Scientist: The target is invasion protein IalB from Enterovirga, possibly a single domain of it: MLLSLPLLGAAEAQTKRGAKDAAASGMPGGAKQVATFGDWGAYVAQNGRSRLCYALSEPKSRSPANIRDTKAYLFVSFRPAEKVQNEFAAILNFRTKEKGAGSLVVGNASFGIITMGQNAWIRSPTDEAAAINAMQKGGTMTLQAVSARGNKTSDRYSLQGFTQALEQAKRDCQ

The starting design is a 65-residue minibinder: MRYYFRVIVTRSGGGEYSFRFEFDTDDLTPEEVEYFKRKFELIEDLVDALSDLLDELTEDVVDDV

The two are predicted to dock like this:
Amino acid sequence: MLLSLPLLGAAEAQTKRGAKDAAASGMPGGAKQVATFGDWGAYVAQNGRSRLCYALSEPKSRSPANIRDTKAYLFVSFRPAEKVQNEFAAILNFRTKEKGAGSLVVGNASFGIITMGQNAWIRSPTDEAAAINAMQKGGTMTLQAVSARGNKTSDRYSLQGFTQALEQAKRDCQ
Amino acid sequence: MRYYFRVIVTRSGGGEYSFRFEFDTDDLTPEEVEYFKRKFELIEDLVDALSDLLDELTEDVVDDV
């Protein structure tokens, strides 16, 4: 199987994150849960000089059956030092179709999703802002993706508590 | 060419955890490579920040989806 030899040209970008001395940073490493609002938690993290705040949830159900009991996570995050607001990101914990086209359905609205590796994002910044606004008005949402094998997947999330968690995360990263 | 990021998290008290995220650049334009590199950097930061909460997020992803 000589196909493994082309991997010798793989580039590795390596980041190294150490536990920070609490005295140097003024905060312990890792994320702290600030609050829980319904099905969403609000979190704050400090990694050196970088503050990161986010709303986080897990799906209520996943399909098809072979991913039903596996973990997945969905974040909407803020990074004030980098001027990042309302960044939607999901960790699907399965290999997706490269540049796969998925969708986020919130009520009557649908937003384009792009996948790579085991992750999903909303395709454009304009759509991202609109999706976050729709999530604040919705009760549930469905994240639809395509696996590397070409199979359709579906994750259903509750939006109960999303607005409160989002507002808490935004306040903590002001 | 295969491009990957490895996130190494050192906990208080000295232990290390390592996560590896990968994507293939063979069919990507230079603009697409930069887009996904940026997006994976943000995923790395989220994972690093949540390592204790995400201990069950393993290097073994579900392959048969």
């Amino acid at each position: 199987m000589l196909l493994s030899l082309p991997l010798l040209g793989a580039a590795e970008a390596q980041t190294k994150r150490g536990a920070k001395d609490a005295a140097a940073s003024g905060m312990p490493g890792g994320a702290k849960q600030v609050a829980t609002f319904g099905d969403w938690g609000a979190y704050v993290a400090q990694n050196g000089r970088s503050r990161l705040c986010y709303a986080l949830s897990e799906p209520k159900s996943r399909s098809p059956a072979n991913i039903r009991d596996t973990k997945a996570y969905l974040f909407v995050s803020f990074r004030p030092a980098e001027k990042v607001q309302n960044e939607f990101a999901a960790i699907l914990n399965f290999r997706t179709k490269e540049k796969g086209a998925g969708s986020l359905v919130v009520g009557n609205a649908s937003f384009g999703i792009i996948t790579m590796g085991q992750n999903a994002w909303i395709r454009s910044p304009t759509d991202e802002a609109a999706a976050i606004n729709a999530m604040q008005k919705g009760g549930t949402m469905t994240l639809q993706a395509v696996s590397a094998r070409g199979n359709k997947t579906s994750d259903r999330y509750s939006l109960q508590g999303f607005t409160q968690a989002l507002e808490q995360a935004k306040r903590d990263c002001q | 060419m295969r491009y990957y990021f490895r996130v190494i998290v050192t906990r208080s008290g000295g232990g290390e955890y390592s996560f590896r995220f990968e994507f293939d650049t063979d069919d990507l334009t230079p603009e697409e490579v930069e887009y996904f590199k940026r997006k994976f950097e943000l995923i790395e930061d989220l994972v690093d920040a949540l390592s204790d909460l995400l201990d069950e997020l393993t290097e073994d992803v579900v392959d048969d989806v």

Where does it sit?

Colleague: All structures and binding effects here are computed, and no binder has been made or tested. The binder's helix lies across target strands bearing Y54, F75, M116 and W121, with charged R79, E87 and K99 at the margins. Its tail reaches target I67, N93 and F94. Each mutant is built on the best design so far, the incumbent, and compared with it.

Scientist: Binder A49 shares a backbone hydrogen bond with target A31. What does A49L do?

Colleague: It ranks worse and is dropped. The mutant has no reliably predicted pose, so there are no contacts to explain why.

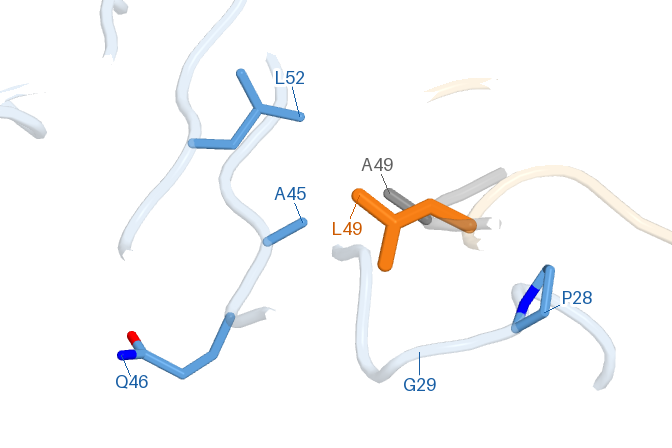
A49L near target P28, A45 and L52, with the old side chain gray, the new one orange and target residues blue. Throughout, dashed lines are the polar contacts of just the one model drawn; the discussion ignores those that don't recur across predictions.

Scientist: V65 ends the tail, against target I67, F94 and S147. How about V65F?

Colleague: Predicted binding is about the same, so valine stays. The ring keeps those partners and adds others, including target P64 and N151, but binder D64 loses a hydrogen bond. Extra contact need not bring a gain.

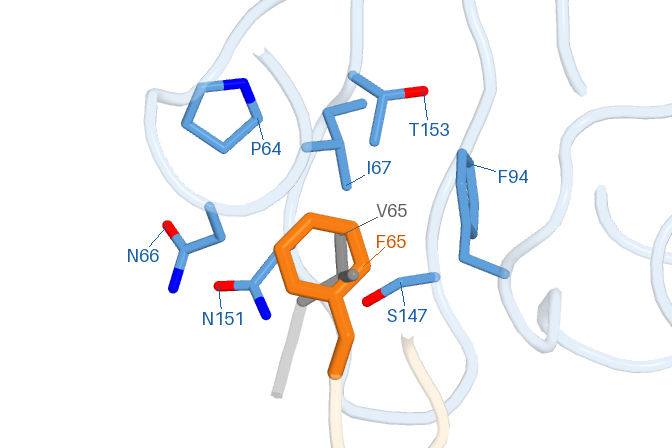
V65F among target P64, I67, F94 and S147.

Scientist: Y4, on the first strand, has no lasting contact with the target. And Y4F?

Colleague: The ranking holds steady, and Y4 remains. Phenylalanine also stays out of the interface, which probably makes the hydroxyl unimportant.

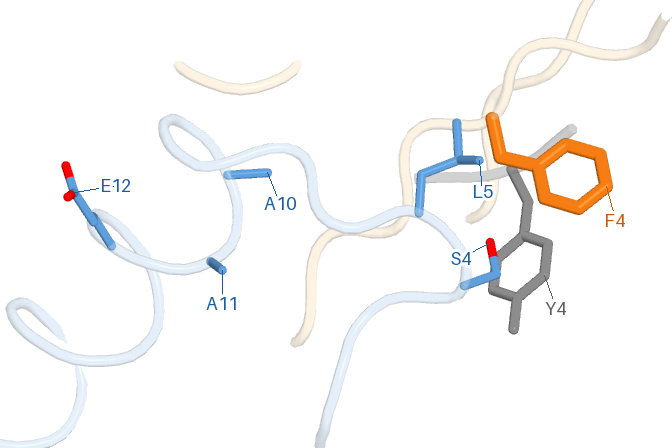
Y4F with target L5, A10 and E12.

Scientist: Y3 is off the interface too, and D27 only grazes target K99. What about Y3F with D27N?

Colleague: They perform like the incumbent in silico and are set aside. Neither position gains a partner, though the binder moves and its V62 loses a backbone bond to target N93.

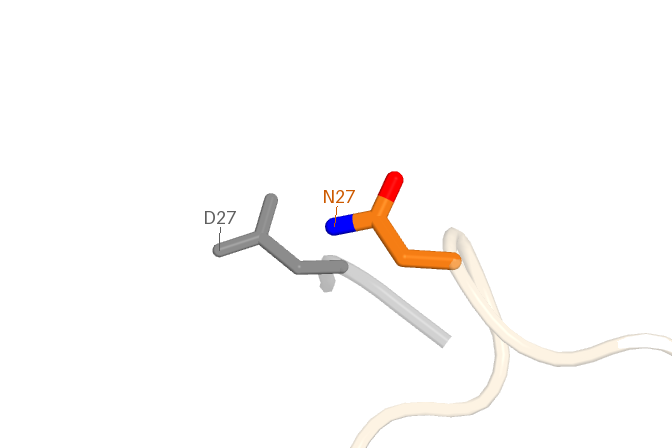
D27N, with no target residue near enough to draw.

Scientist: T10 has no regular partner, while D45 forms a salt bridge with target R79 near the like-charged E82. What do T10Q and D45W give?

Colleague: No real difference in rank, so neither is kept. Q10 scarcely reaches the target, and W45 lies against target N47, L52 and R79. That packing may offset the lost bridge.

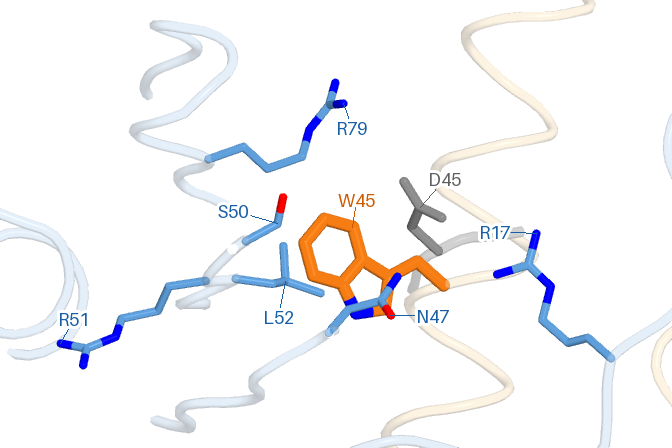
D45W beside target N47, L52 and R79.

Scientist: In the helix, L50 rests on target Y54 and F75. What happens with L50H?

Colleague: Predicted binding is stronger, and this becomes the incumbent. The binder resettles, with H50 contacting target Y43 and L56 and hydrogen bonding to Y54. A polar ring plausibly suits this tyrosine-rich patch because it can both pack and bond, whereas leucine only packs.

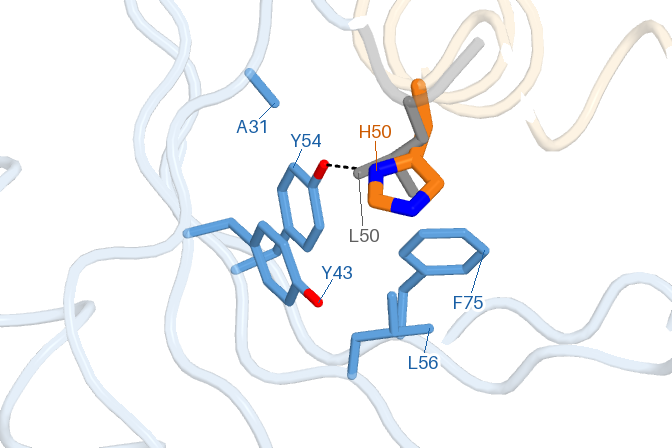
L50H among target Y43, Y54, L56 and F75.

Scientist: Back at the unengaged T10, how does T10Y fare?

Colleague: It ties with the incumbent and is left behind. Even this large side chain finds no consistent partner.

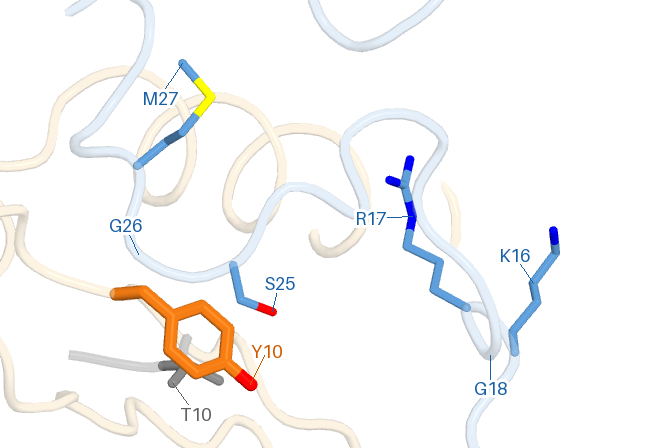
T10Y near target K16, R17 and M27.

Scientist: K39 now touches target W121 and pairs with E128, and A49 bonds to the backbone of target G30 and A31. What of K39L plus A49W?

Colleague: The rank is essentially unchanged, so both revert. L39 keeps W121 but cannot form the salt bridge, which binder R38 takes over. W49 retains the A31 bond and reaches target A45, Q46 and N47. Since tryptophan is accommodated here, bulk alone seems not to explain the A49L result.

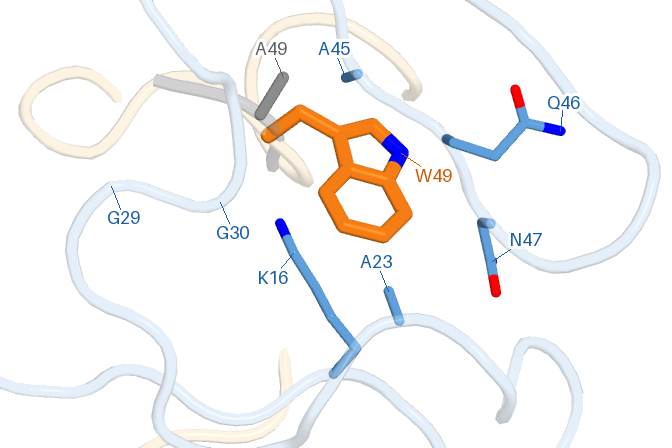
A49W with target G30, A45, Q46 and N47.

Scientist: And T10Q alone, at that same idle threonine?

Colleague: Predicted binding stays level, and T10 stays too. Glutamine makes no persistent contact, so this side chain appears to matter little.

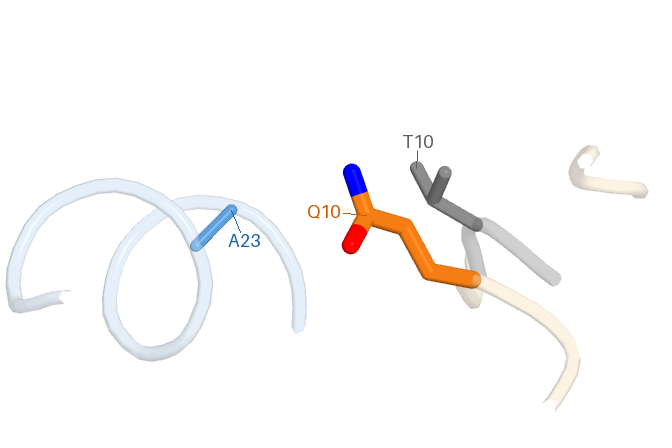
T10Q near target A23, with the old binder laid onto the new pose.

Scientist: Past the helix, L54 has no stable partner and D60 brushes target T70 and N93. What do L54D and D60Q do?

Colleague: The pair outperforms the incumbent in silico and replaces it. In an adjusted pose, D54 forms a salt bridge with target K71 and a hydrogen bond with Y73, despite the like-charged E58 nearby. Binder E56 also pairs with K71, while Q60 only skims N93. The aspartate's partners offer a likely reason, but neither change is tried alone.

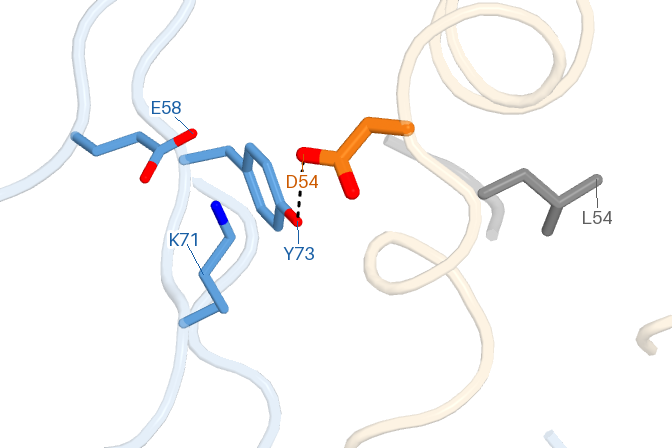
L54D with target E58, K71 and Y73, the old binder laid onto the new pose.

Scientist: E44 and D45 both pair with target R17, and D45 also bonds to R79 and N47. What follows from E44A with D45Q?

Colleague: This mutant ranks better and takes over. A44 sits free, and Q45 only lightly meets target N47, L52 and R79. The binder repositions, its R2 pairing with target E98 and its D24 hydrogen bonding to E98 and K99. The benefit may lie in those distant contacts, since the local ones don't explain it, and I can't divide it between the changes.

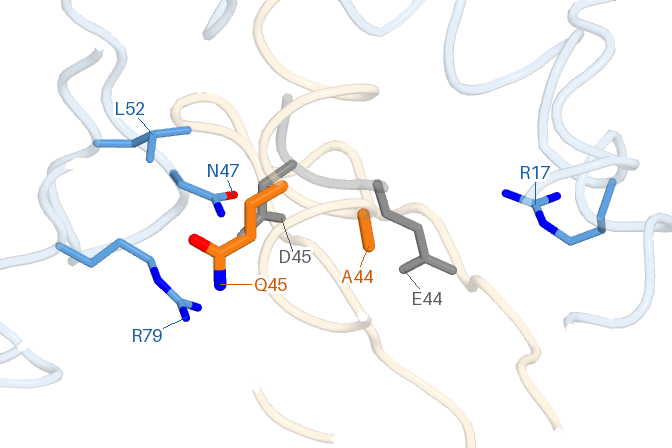
E44A and D45Q near target R17, N47, L52 and R79.

Scientist: V9 just reaches target N47, and F40 covers target M116 and W121. How do V9Q and F40H compare?

Colleague: They come out even and aren't adopted. Q9 remains marginal, while H40 holds W121 but loses M116. Keeping a ring against the tryptophan may be enough.

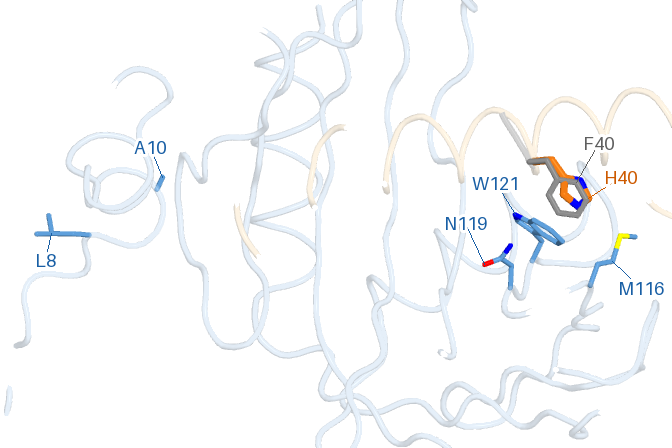
F40H beside target M116, N119 and W121.

Scientist: L57 leans on target Y73 and bonds to it through the backbone, and V61 touches target N93 and F94. What about L57I with V61M?

Colleague: Predicted binding is comparable, so the incumbent stands. I57 adds target I91, and M61 extends to target R95 and Q118. The binder also slides and its H50 leaves target F75, so gains and losses may cancel.

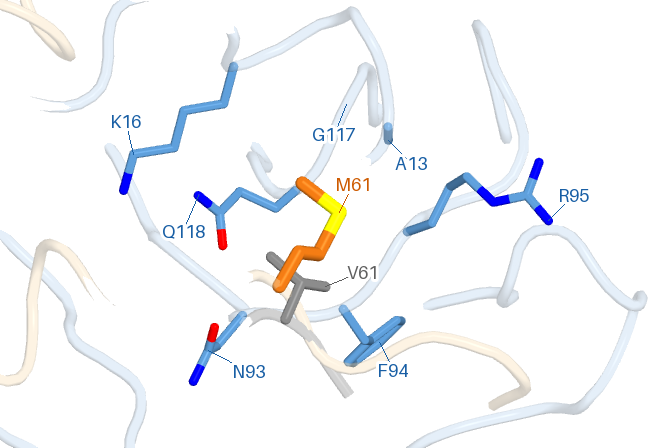
V61M among target N93, F94, R95 and Q118.

Scientist: H50 now contacts target Y43, Y54, L56 and F75, bonding to Y54, while E56 lies against target K71. What do H50M and E56Q bring?

Colleague: Weaker predicted binding, and both are discarded. M50 keeps L56 and F75 but loses both tyrosines. Q56 trades K71 for a hydrogen bond to target Y73, and in the altered pose binder L53 leaves target A31 and Y43. That fits a role for histidine's hydrogen bond, although E56Q could share the blame.

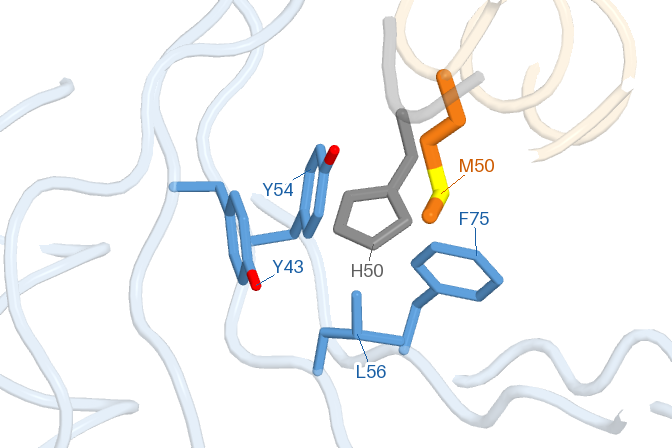
H50M with target Y43, Y54, L56 and F75.

Scientist: F36 sits on target I114 and M116, and L57 is still against target Y73. What happens with F36T and L57I?

Colleague: Together they rank better and form the new incumbent. T36 touches target W121 instead, and I57 keeps Y73 while adding F75 and I91. Binder K39 also gains a hydrogen bond to the backbone of target F88. The smaller threonine may let the helix seat differently while isoleucine fills a hydrophobic patch. L57I gives no gain alongside V61M, though, so neither change can claim the credit alone.

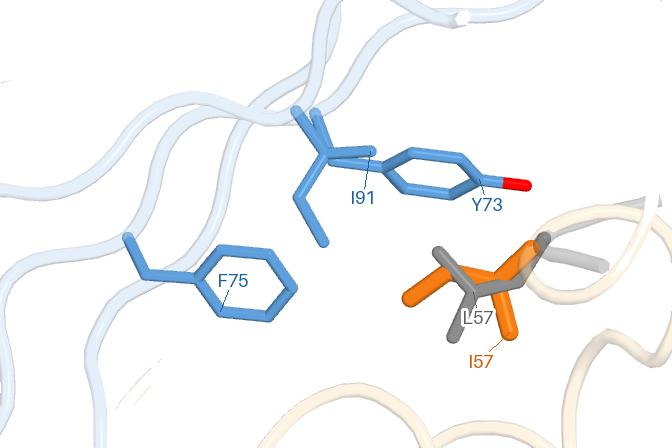
L57I against target Y73, F75 and I91.

Scientist: F40 still covers target M116 and W121. V62 touches target I67 and T70, with a backbone bond to N93. How does F40M with V62A do?

Colleague: It underperforms in silico and is rejected. M40 keeps W121 and meets target M1 but loses M116. A62 keeps the backbone bond without the side-chain packing. F40H also loses M116 at no apparent cost, so I suspect the missing ring or the shortened valine, and this pair can't separate them.

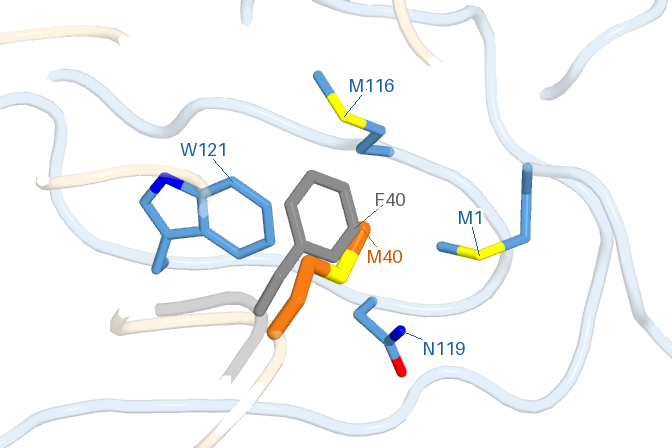
F40M near target M1, M116 and W121.

Scientist: E59 makes only glancing contact with target N93. And E59Q?

Colleague: The rank hardly moves, so glutamate remains. Q59 merely skims target N93 and Q118, suggesting that the charge contributes little.

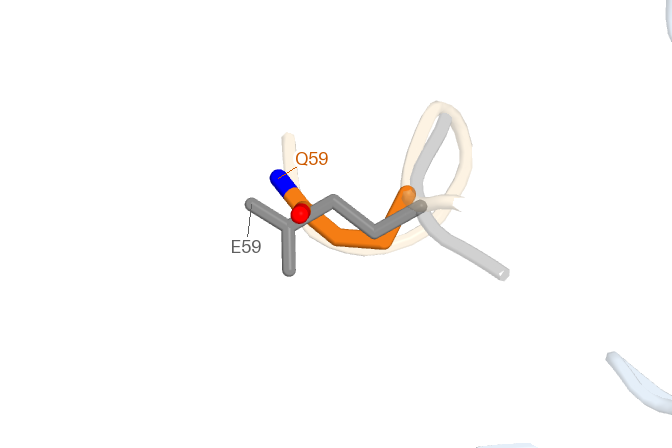
E59Q, with no target residue within drawing distance.

Scientist: V47 is at the fringe of target I91, and D48 at the fringe of target N47. What about V47S and D48Q?

Colleague: Predicted binding is similar, and neither is retained. S47 stays peripheral and Q48 has no dependable contact, so there was probably little to lose.

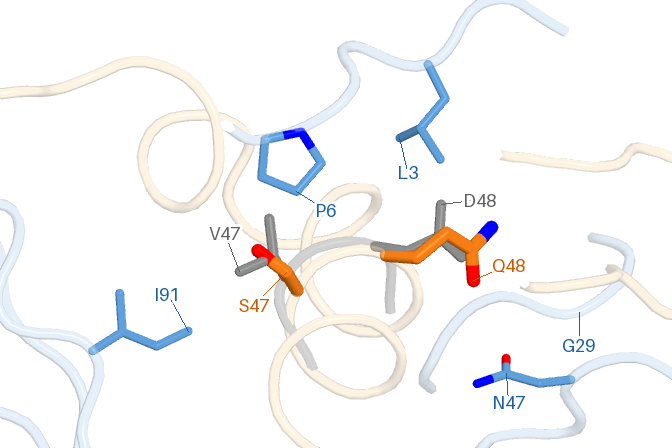
V47S and D48Q near target P6, N47 and I91.

Scientist: Which design comes out best overall?

Colleague: The one carrying F36T, E44A, D45Q, L50H, L54D, L57I and D60Q. It ranks far better than the start, with a confidently predicted interface: MRYYFRVIVTRSGGGEYSFRFEFDTDDLTPEEVEYTKRKFELIAQLVDAHSDLDDEITEQVVDDV

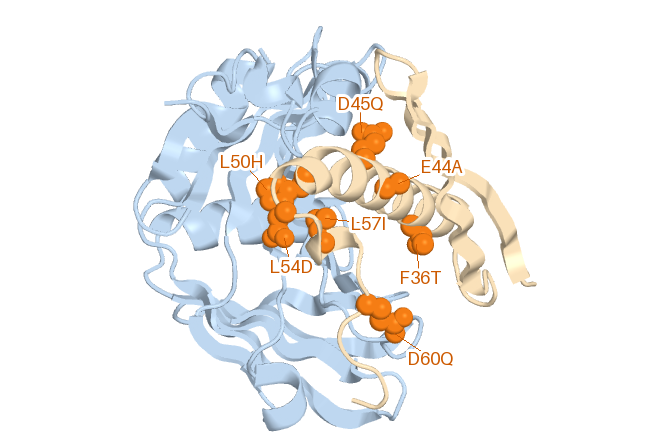
The final complex, with the target pale blue, the binder pale orange and side chains that differ from the start as orange spheres.

Scientist: So what does this target want from a binder?

Colleague: The predictions favor hydrophobic packing on its strands, with well-placed polar partners for its tyrosines. The clearest case is binder H50, bonding to target Y54. Around it, L46, L53 and I57 cover target Y43, Y54, Y73, F75 and I91. An acid at binder 54, meeting target K71 and Y73, is also favored, though that evidence comes from a paired change.

At target W121, the favored arrangement has a ring at binder 40, threonine at 36, and K39 reaching on to target E128. Binder R2 and D24 hold target E98 and K99, while the tail's V62 and V65 cover target I67 and F94. The acids at binder 44 and 45 appear dispensable.

The predictions argue against leucine at binder 49, against giving up H50 and E56 together, and against combining F40M with V62A. They show no reward for extra bulk at 10 or 65, or for the swaps tried at peripheral positions 3, 4, 27, 47, 48 and 59.